# Side-chain swaps in a minibinder against a Pseudomonadota tautomerase

Target tautomerase: MPYVNVRITADNNTAAQKERVIQRITQVLVEELGKDPATTFVVIDEVPTDNWGHRSTTVTKLRAAKAAATKATAKKAPAKKAATRQA

Starting binder: GLRLIITAGNIEIDVEDPEPGETLDEVEDFSVAPVKIAIATARALGNVEAAEELEALLEAMEEAIEKRRKKNQ

In silico complex, binder last:
């Protein structure tokens, strides 16, 4: 009687997405280990990004830093490309 | 039983099988399933970065398993 716990950040995943996750996990267990879906349990835990730690900070802060870096890069890229195009 | 935890990015998969096989081949088969579960989860949720990381891990694992089984033939 296999048990699968899925822990993911709470990223506004829809019920349909989560159902698809459950279906795919169950199918992997059928195909790889021959487990019966009728005795397979899958639980999805959604964890707020403030509650998920990595690199001594939260996923919330890591994502904010990544978004700020991407925005800063986009501002620089257009100016440089425009200057070199006229050669 | 056997239990394996796989993490990649914002995904953690914890698989417990109370009735696994006991041979090395069966333990290896169990070790692959959680990785495949994590890949399927990542792709279903649109997390391509996690999926690609796990697919590289899976490729390395399958290569190692093939070498071991070929050596033991």
């Amino acid at each position: 009687m296999p048990y699968v716990n899925v822990r993911i950040t709470a990223d506004n995943n829809t019920a349909a997405q989560k159902e698809r996750v459950i279906q795919r996990i169950t199918q992997v267990l059928v195909e790889e280990l021959g487990k019966d879906p009728a005795t397979t349990f899958v639980v999805i835990d959604e964890v707020p990004t403030d509650n998920w730690g990595h690199r001594s900070t939260t996923v919330t802060k890591l994502r904010a830093a990544k978004a700020a870096a991407t925005k800063a890069t986009a501002k620089k890229a257009p100016a440089k490309k425009a200057a070199t195009r006229q050669a | 039983g056997l239990r394996l935890i796989i993490t990649a990015g914002n995904i953690e998969i914890d698989v417990e099988d109370p009735e696994p096989g006991e041979t090395l081949d069966e333990v290896e088969d169990f070790s692959v399933a959680p990785v495949k579960i994590a890949i399927a989860t990542a792709r279903a949720l649109g997390n391509v970065e996690a999926a690609e990381e796990l697919e590289a891990l899976l490729e390395a694992m399958e290569e190692a398993i093939e070498k071991r089984r070929k050596k033991n033939q």

All structures and binding effects described here are computed, not measured.

## L57F

Binder Leu57, in the second helix, has no steady contact with the target. What does phenylalanine do there?

Prediction: The swap is computed to be neutral. The ring makes no steady contact either, which probably explains why. The starting binder remains the working design, the best so far and the parent of each new mutant.

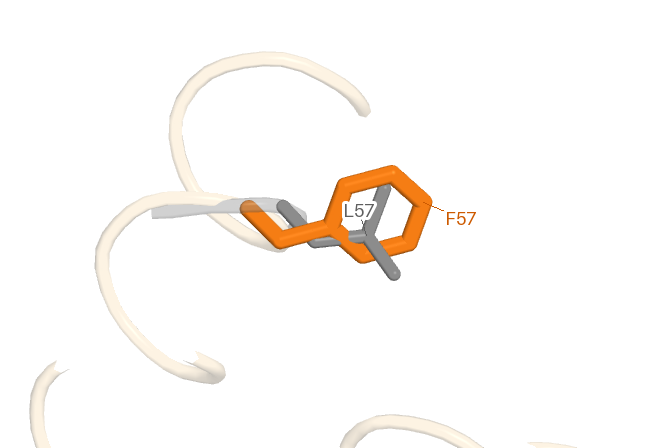
L57F, with no target residue near enough to draw; close-ups show old side chains in gray, new ones in orange and target residues in blue. Here and below, any dashes link polar atoms that lie close in one sampled model; the text counts only contacts that most of the models share.

## A33Y+R43Q

In the binder's first helix, Ala33 rests against target Leu33 and Arg43 grazes target Arg24. How do tyrosine and glutamine fare?

Prediction: The pair is computed to be very unfavorable, and no reliable binding pose emerges. Tyrosine may be too bulky for alanine's place, though neither swap is tested alone.

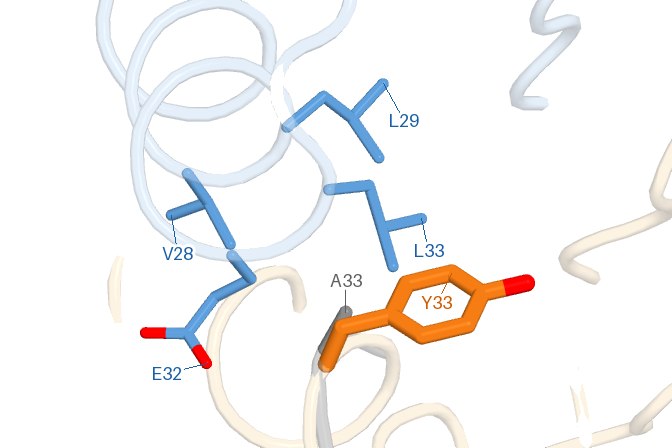
A33Y beside target Val28, Leu29, Glu32 and Leu33.

## V15G+E19R

Val15, on the binder's second strand, packs against target Val4, while loop residue Glu19 hydrogen-bonds through its backbone to target Lys35. What happens with glycine and arginine?

Prediction: A large loss is predicted, with the binder's placement uncertain. Glycine removes a hydrophobic side chain and favors strands poorly, and arginine brings positive charge toward a lysine. Either could be responsible.

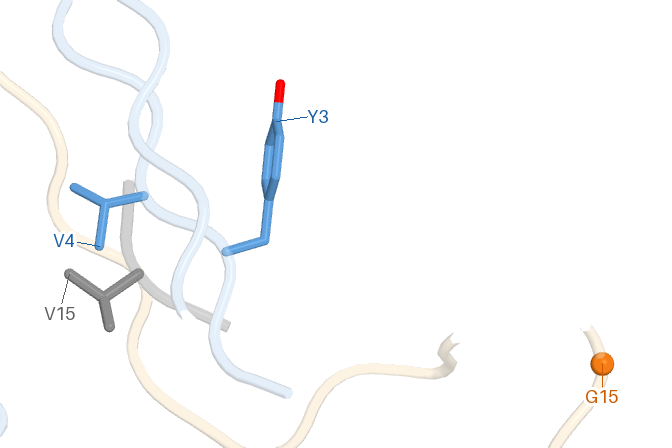
V15G laid onto the earlier design's pose, with target Tyr3 and Val4.

## V15I+A33V

Binder Val15 touches target Val4, and binder Ala33 touches target Leu33. What if both grow a little?

Prediction: The mutant comes out far behind in the prediction. Ile15 keeps its contact and Val33 additionally reaches target Glu32, but binder Ile37 loses target Val4, and binder Glu19 loses its bond to target Lys35. The combined bulk may push neighbors out of place.

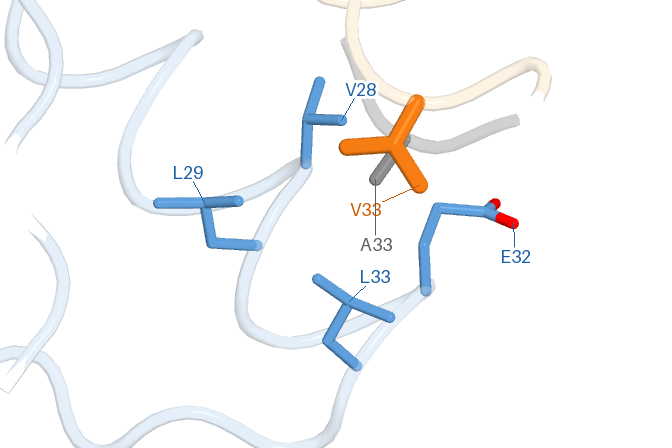
A33V beside target Val28, Leu29, Glu32 and Leu33.

## I11V

Ile11, on the binder's second strand, packs against target Ile8. What does valine, one carbon smaller, do?

Prediction: This mutant is expected to be a much weaker binder, and it finds no dependable pose. Isoleucine's extra reach probably helps anchor this end of the strand.

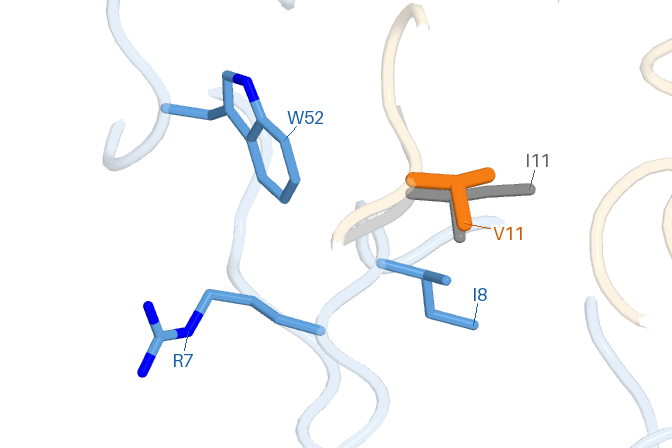
I11V with target Arg7, Ile8 and Trp52.

## I37M

Ile37, in the binder's first helix, sits among target Val4, Ile25, Val28 and Leu29. How does methionine compare?

Prediction: The swap is a predicted gain and enters the working design. Met37 keeps the same partners, and binder Leu45 now also touches target Gln17. A flexible, unbranched side chain may fit this hydrophobic patch more comfortably.

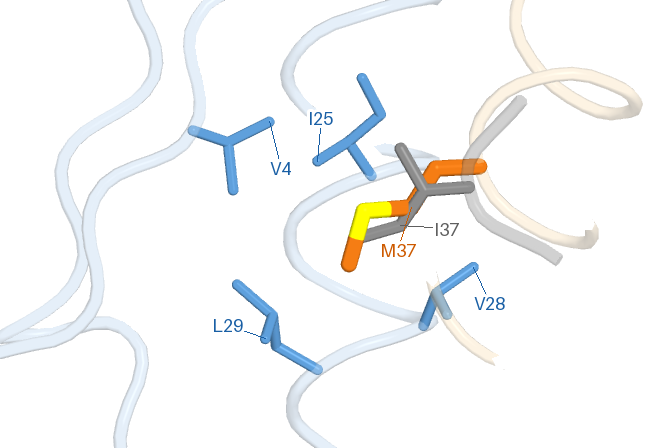
I37M among target Val4, Ile25, Val28 and Leu29.

## I13V+D29Y

Binder strand residue Ile13 packs against target Val6, and helix residue Asp29 only brushes target Glu32 and Leu33. What do valine and tyrosine bring?

Prediction: Together they are predicted to be severely damaging, leaving no trustworthy pose. Valine may underfill the space at target Val6, or tyrosine may crowd the helix.

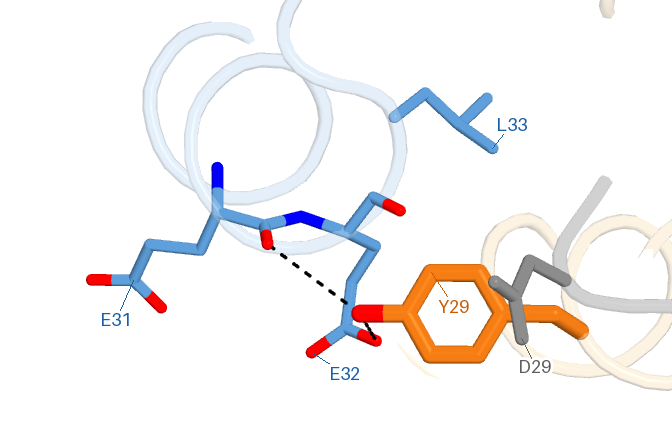
D29Y near target Glu31, Glu32 and Leu33.

## I13F+L45I

Binder Ile13 meets target Val6, while Leu45, in the first helix, contacts target Ile8, Asn13, Gln17 and Val21. What if both change shape but stay hydrophobic?

Prediction: The result is computed to be strongly unfavorable, with no settled pose. A large ring or a branch nearer the backbone could spoil the fit, suggesting that hydrophobicity alone is not enough.

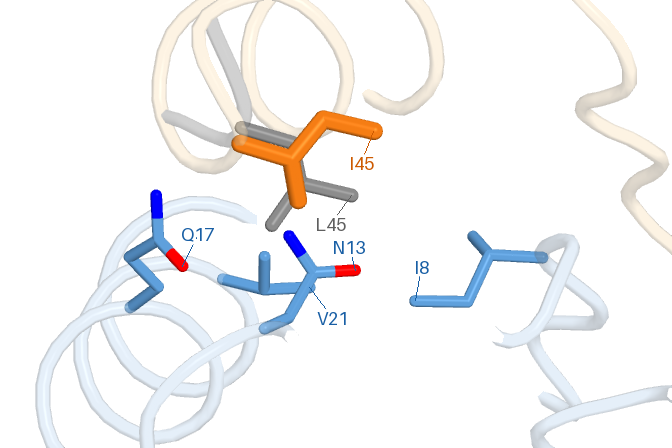
L45I with target Ile8, Asn13, Gln17 and Val21.

## E16Q+N47K

Binder strand residue Glu16 pairs backbone to backbone with target Tyr3, and loop residue Asn47 has no lasting target contact. How do glutamine and lysine fare?

Prediction: This mutant is expected to be a stronger binder, and both swaps join the working design. Gln16 keeps the backbone bond and also packs against target Tyr3. Lys47 forms a salt bridge with target Asp11, despite lying near the target's like-charged Arg63.

Binder Asn10 gains contacts with target Val59 and Arg63 while giving up a hydrogen bond to target Thr9, and binder Ala44 leaves target Val21. Both the new packing and the salt bridge may help, but their shares cannot be separated.

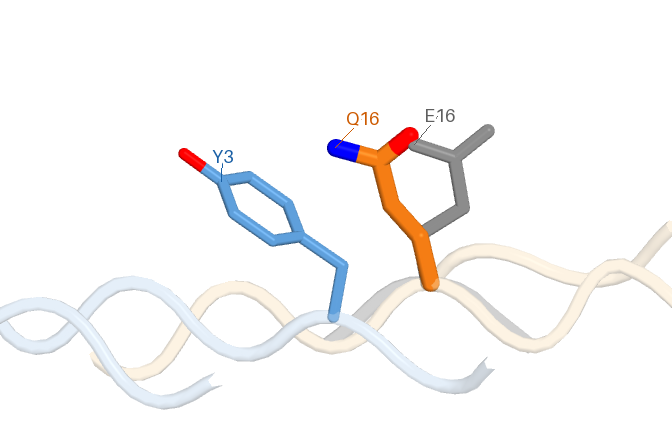
E16Q beside target Tyr3.

## E19L

Binder Glu19 bonds to target Lys35 through its backbone. Does its side chain matter if leucine replaces it?

Prediction: The swap is predicted to be damaging. The backbone bond survives and binder Ala44 regains target Val21, but binder Ala33 loses target Leu33. Negative charge near the lysine may help even without a salt bridge.

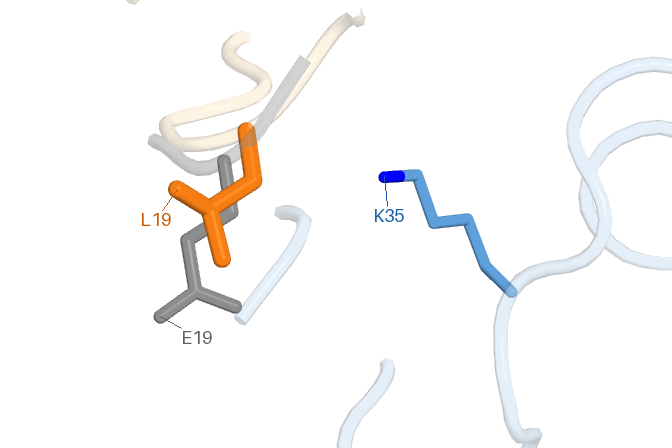
E19L near target Lys35.

## D14E+R43E

Binder strand residue Asp14 pairs with the backbone of target Asn5, and binder Arg43 lightly touches target Arg24. What if both become glutamate?

Prediction: The mutant comes out behind in the prediction. Glu14 keeps the pairing and Glu43 forms a salt bridge with target Arg24, while binder Ala44 gains target Val21 and binder Ala33 loses target Leu33. The new charge pair apparently cannot cover a cost elsewhere.

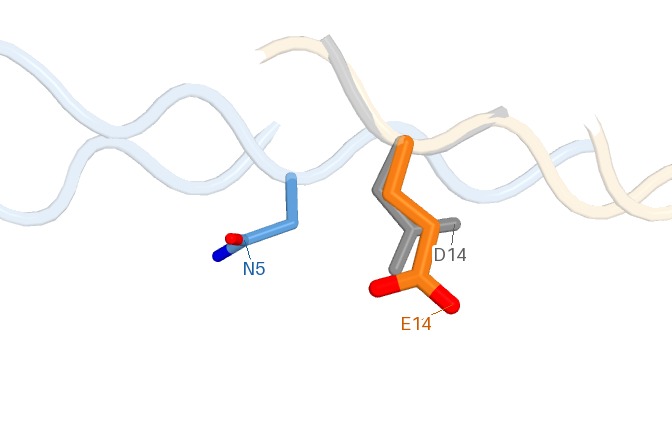
D14E beside target Asn5.

## E19D

Binder Glu19 holds a backbone hydrogen bond to target Lys35. What about the shorter aspartate?

Prediction: The swap is predicted to be tolerated, and the working design is unchanged. The bond remains. Set beside the leucine result, this suggests that charge or polarity matters more here than length.

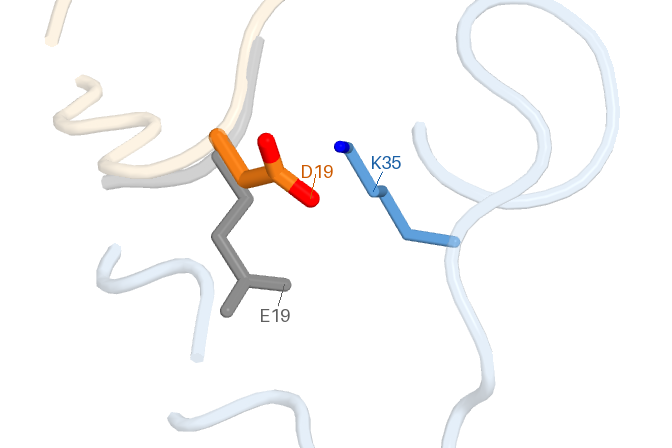
E19D near target Lys35.

## D14S

Binder Asp14 meets target Asn5 backbone to backbone. What does the small, uncharged serine do?

Prediction: It brings a large predicted loss. The pairing persists, and binder Ala44 and Lys47 pick up target Val21 and Thr9, respectively. However, binder Glu19 loses target Lys35, and binder Ala33 loses target Leu33. Aspartate may help position the binder in a way its own contact does not reveal.

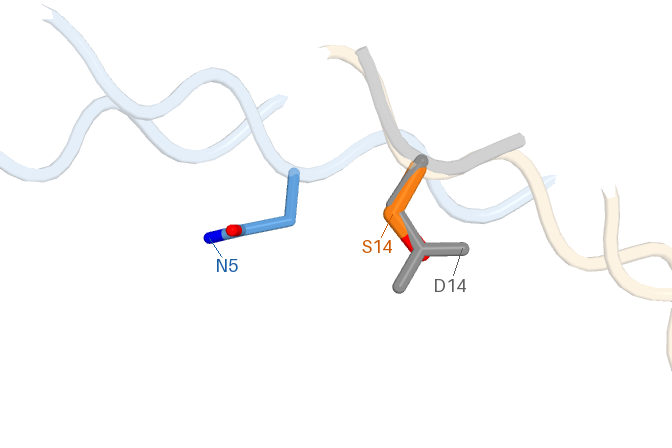
D14S beside target Asn5.

## D14L+P18F

Binder Asp14 pairs with target Asn5, and loop residue Pro18 rests on target Met1. How do leucine and phenylalanine fare?

Prediction: A much weaker binder is expected. Leu14 still pairs, but Phe18 has no steady partner. Binder Asn10, Glu19 and Ala33 all lose contacts, although Ala44 gains target Val21. Losing proline's rigidity may add to the cost of replacing aspartate.

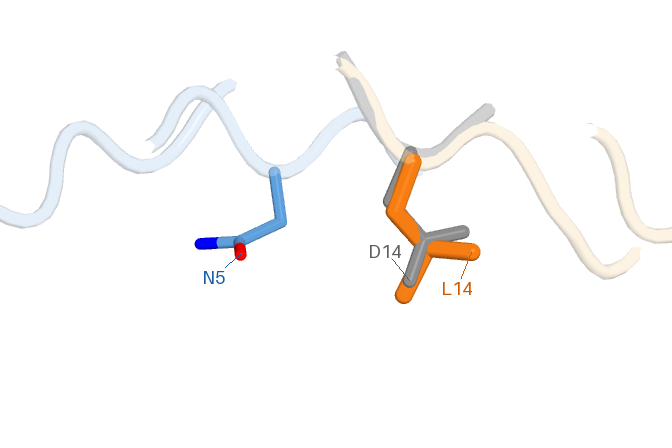
D14L beside target Asn5.

## E12Y

Binder strand residue Glu12 has both a backbone bond and a salt bridge to target Arg7. What happens with tyrosine?

Prediction: The swap is computed to be highly unfavorable. Tyr12 keeps the backbone bond and packs against the arginine, but the salt bridge is gone. Binder Ile11 and Ala33 lose their packing, while Ala44 and Lys47 gain contacts. The ring seems a poor substitute for an opposite charge.

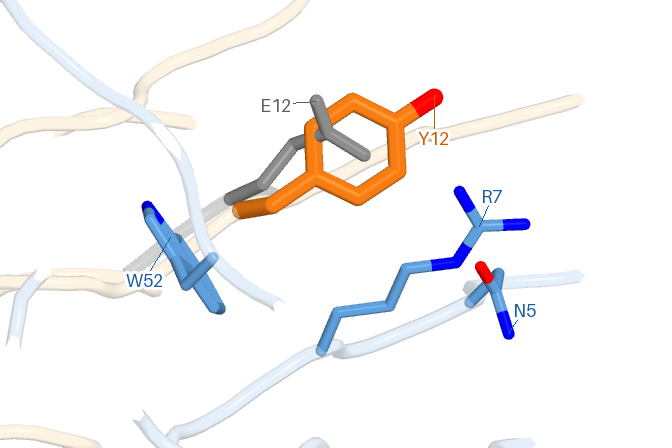
E12Y with target Asn5, Arg7 and Trp52.

## D14E

Binder Asp14 pairs with the backbone of target Asn5. What does glutamate do on its own?

Prediction: It is predicted to be very damaging. The pairing holds, with binder Ala33 again losing target Leu33 and binder Ala44 gaining target Val21. These contacts do not explain so large an effect, but charge alone evidently falls short. The milder predicted loss of D14E+R43E suggests that R43E was helping.

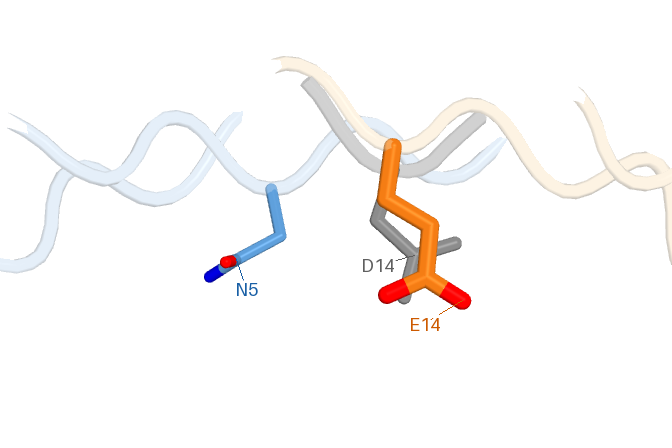
D14E alone, beside target Asn5.

## D14E+A44T

Binder Asp14 pairs with target Asn5, and Ala44, in the first helix, touches target Arg20. How does glutamate fare alongside threonine?

Prediction: The mutant comes out level in the prediction, so the working design stays. Glu14 keeps its pairing. Thr44 packs against target Gln17, Arg20 and Val21 and hydrogen-bonds to target Arg24. Compared with D14E alone, threonine recovers a large predicted loss, probably through these added contacts.

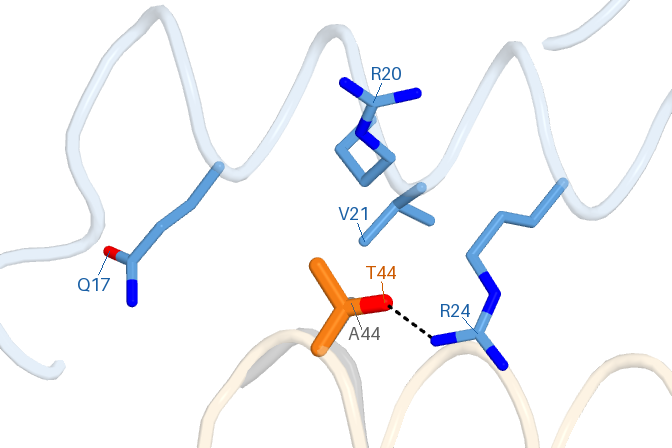
A44T among target Gln17, Arg20, Val21 and Arg24.

## A33T

Binder Ala33 lies against target Leu33. What does threonine do there?

Prediction: The swap is computed to make little difference and is not kept. Thr33 touches target Val28 as well as Leu33, and binder Ala44 regains target Val21. There appears to be room for modest growth, but no reward.

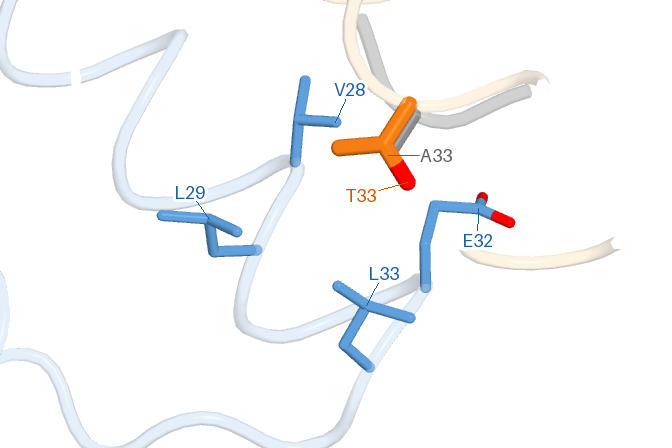
A33T beside target Val28, Leu29, Glu32 and Leu33.

## The final design

The best design carries E16Q+I37M+N47K. It is expected to be a much stronger binder than the starting design, and its interface is modelled with confidence.

Final binder: GLRLIITAGNIEIDVQDPEPGETLDEVEDFSVAPVKMAIATARALGKVEAAEELEALLEAMEEAIEKRRKKNQ

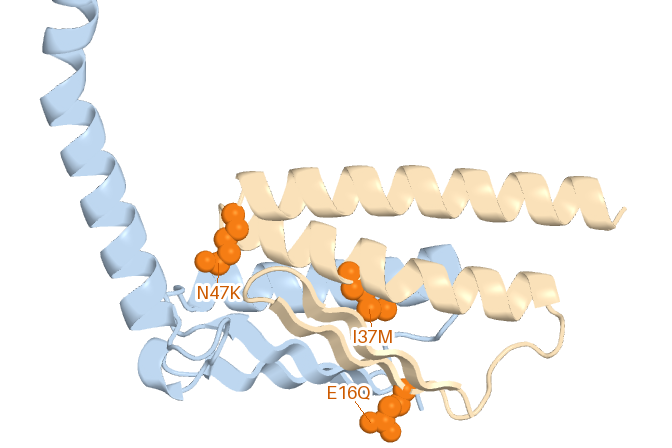
The whole final complex, with the target pale blue, the binder pale orange and the side chains that differ from the start as orange spheres.

## What does this target want from a binder?

The predictions favor a strand that pairs with the backbone of target Tyr3, Asn5, Arg7 and Thr9. Along it, binder Ile11, Ile13 and Val15 pack against target Ile8, Val6 and Val4. Shortening Ile11 is predicted to be very costly, and positions 13 and 15 fared badly in paired swaps. Between them, the predictions prefer Glu12 facing target Arg7, and aspartate specifically at binder position 14.

On the binder's helix, they favor Met37 in the hydrophobic patch of target Val4, Ile25, Val28 and Leu29, a small residue at 33, and keeping Leu45. At the edges, they favor an acidic binder residue 19 near target Lys35, and Gln16 together with Lys47. Binder Glu43 and Thr44 look promising, but were tried only alongside D14E.

The predictions argue against resizing the strand's hydrophobic side chains, trading the salt bridge at target Arg7 for a ring, or assuming that a residue with only backbone contacts is free to change.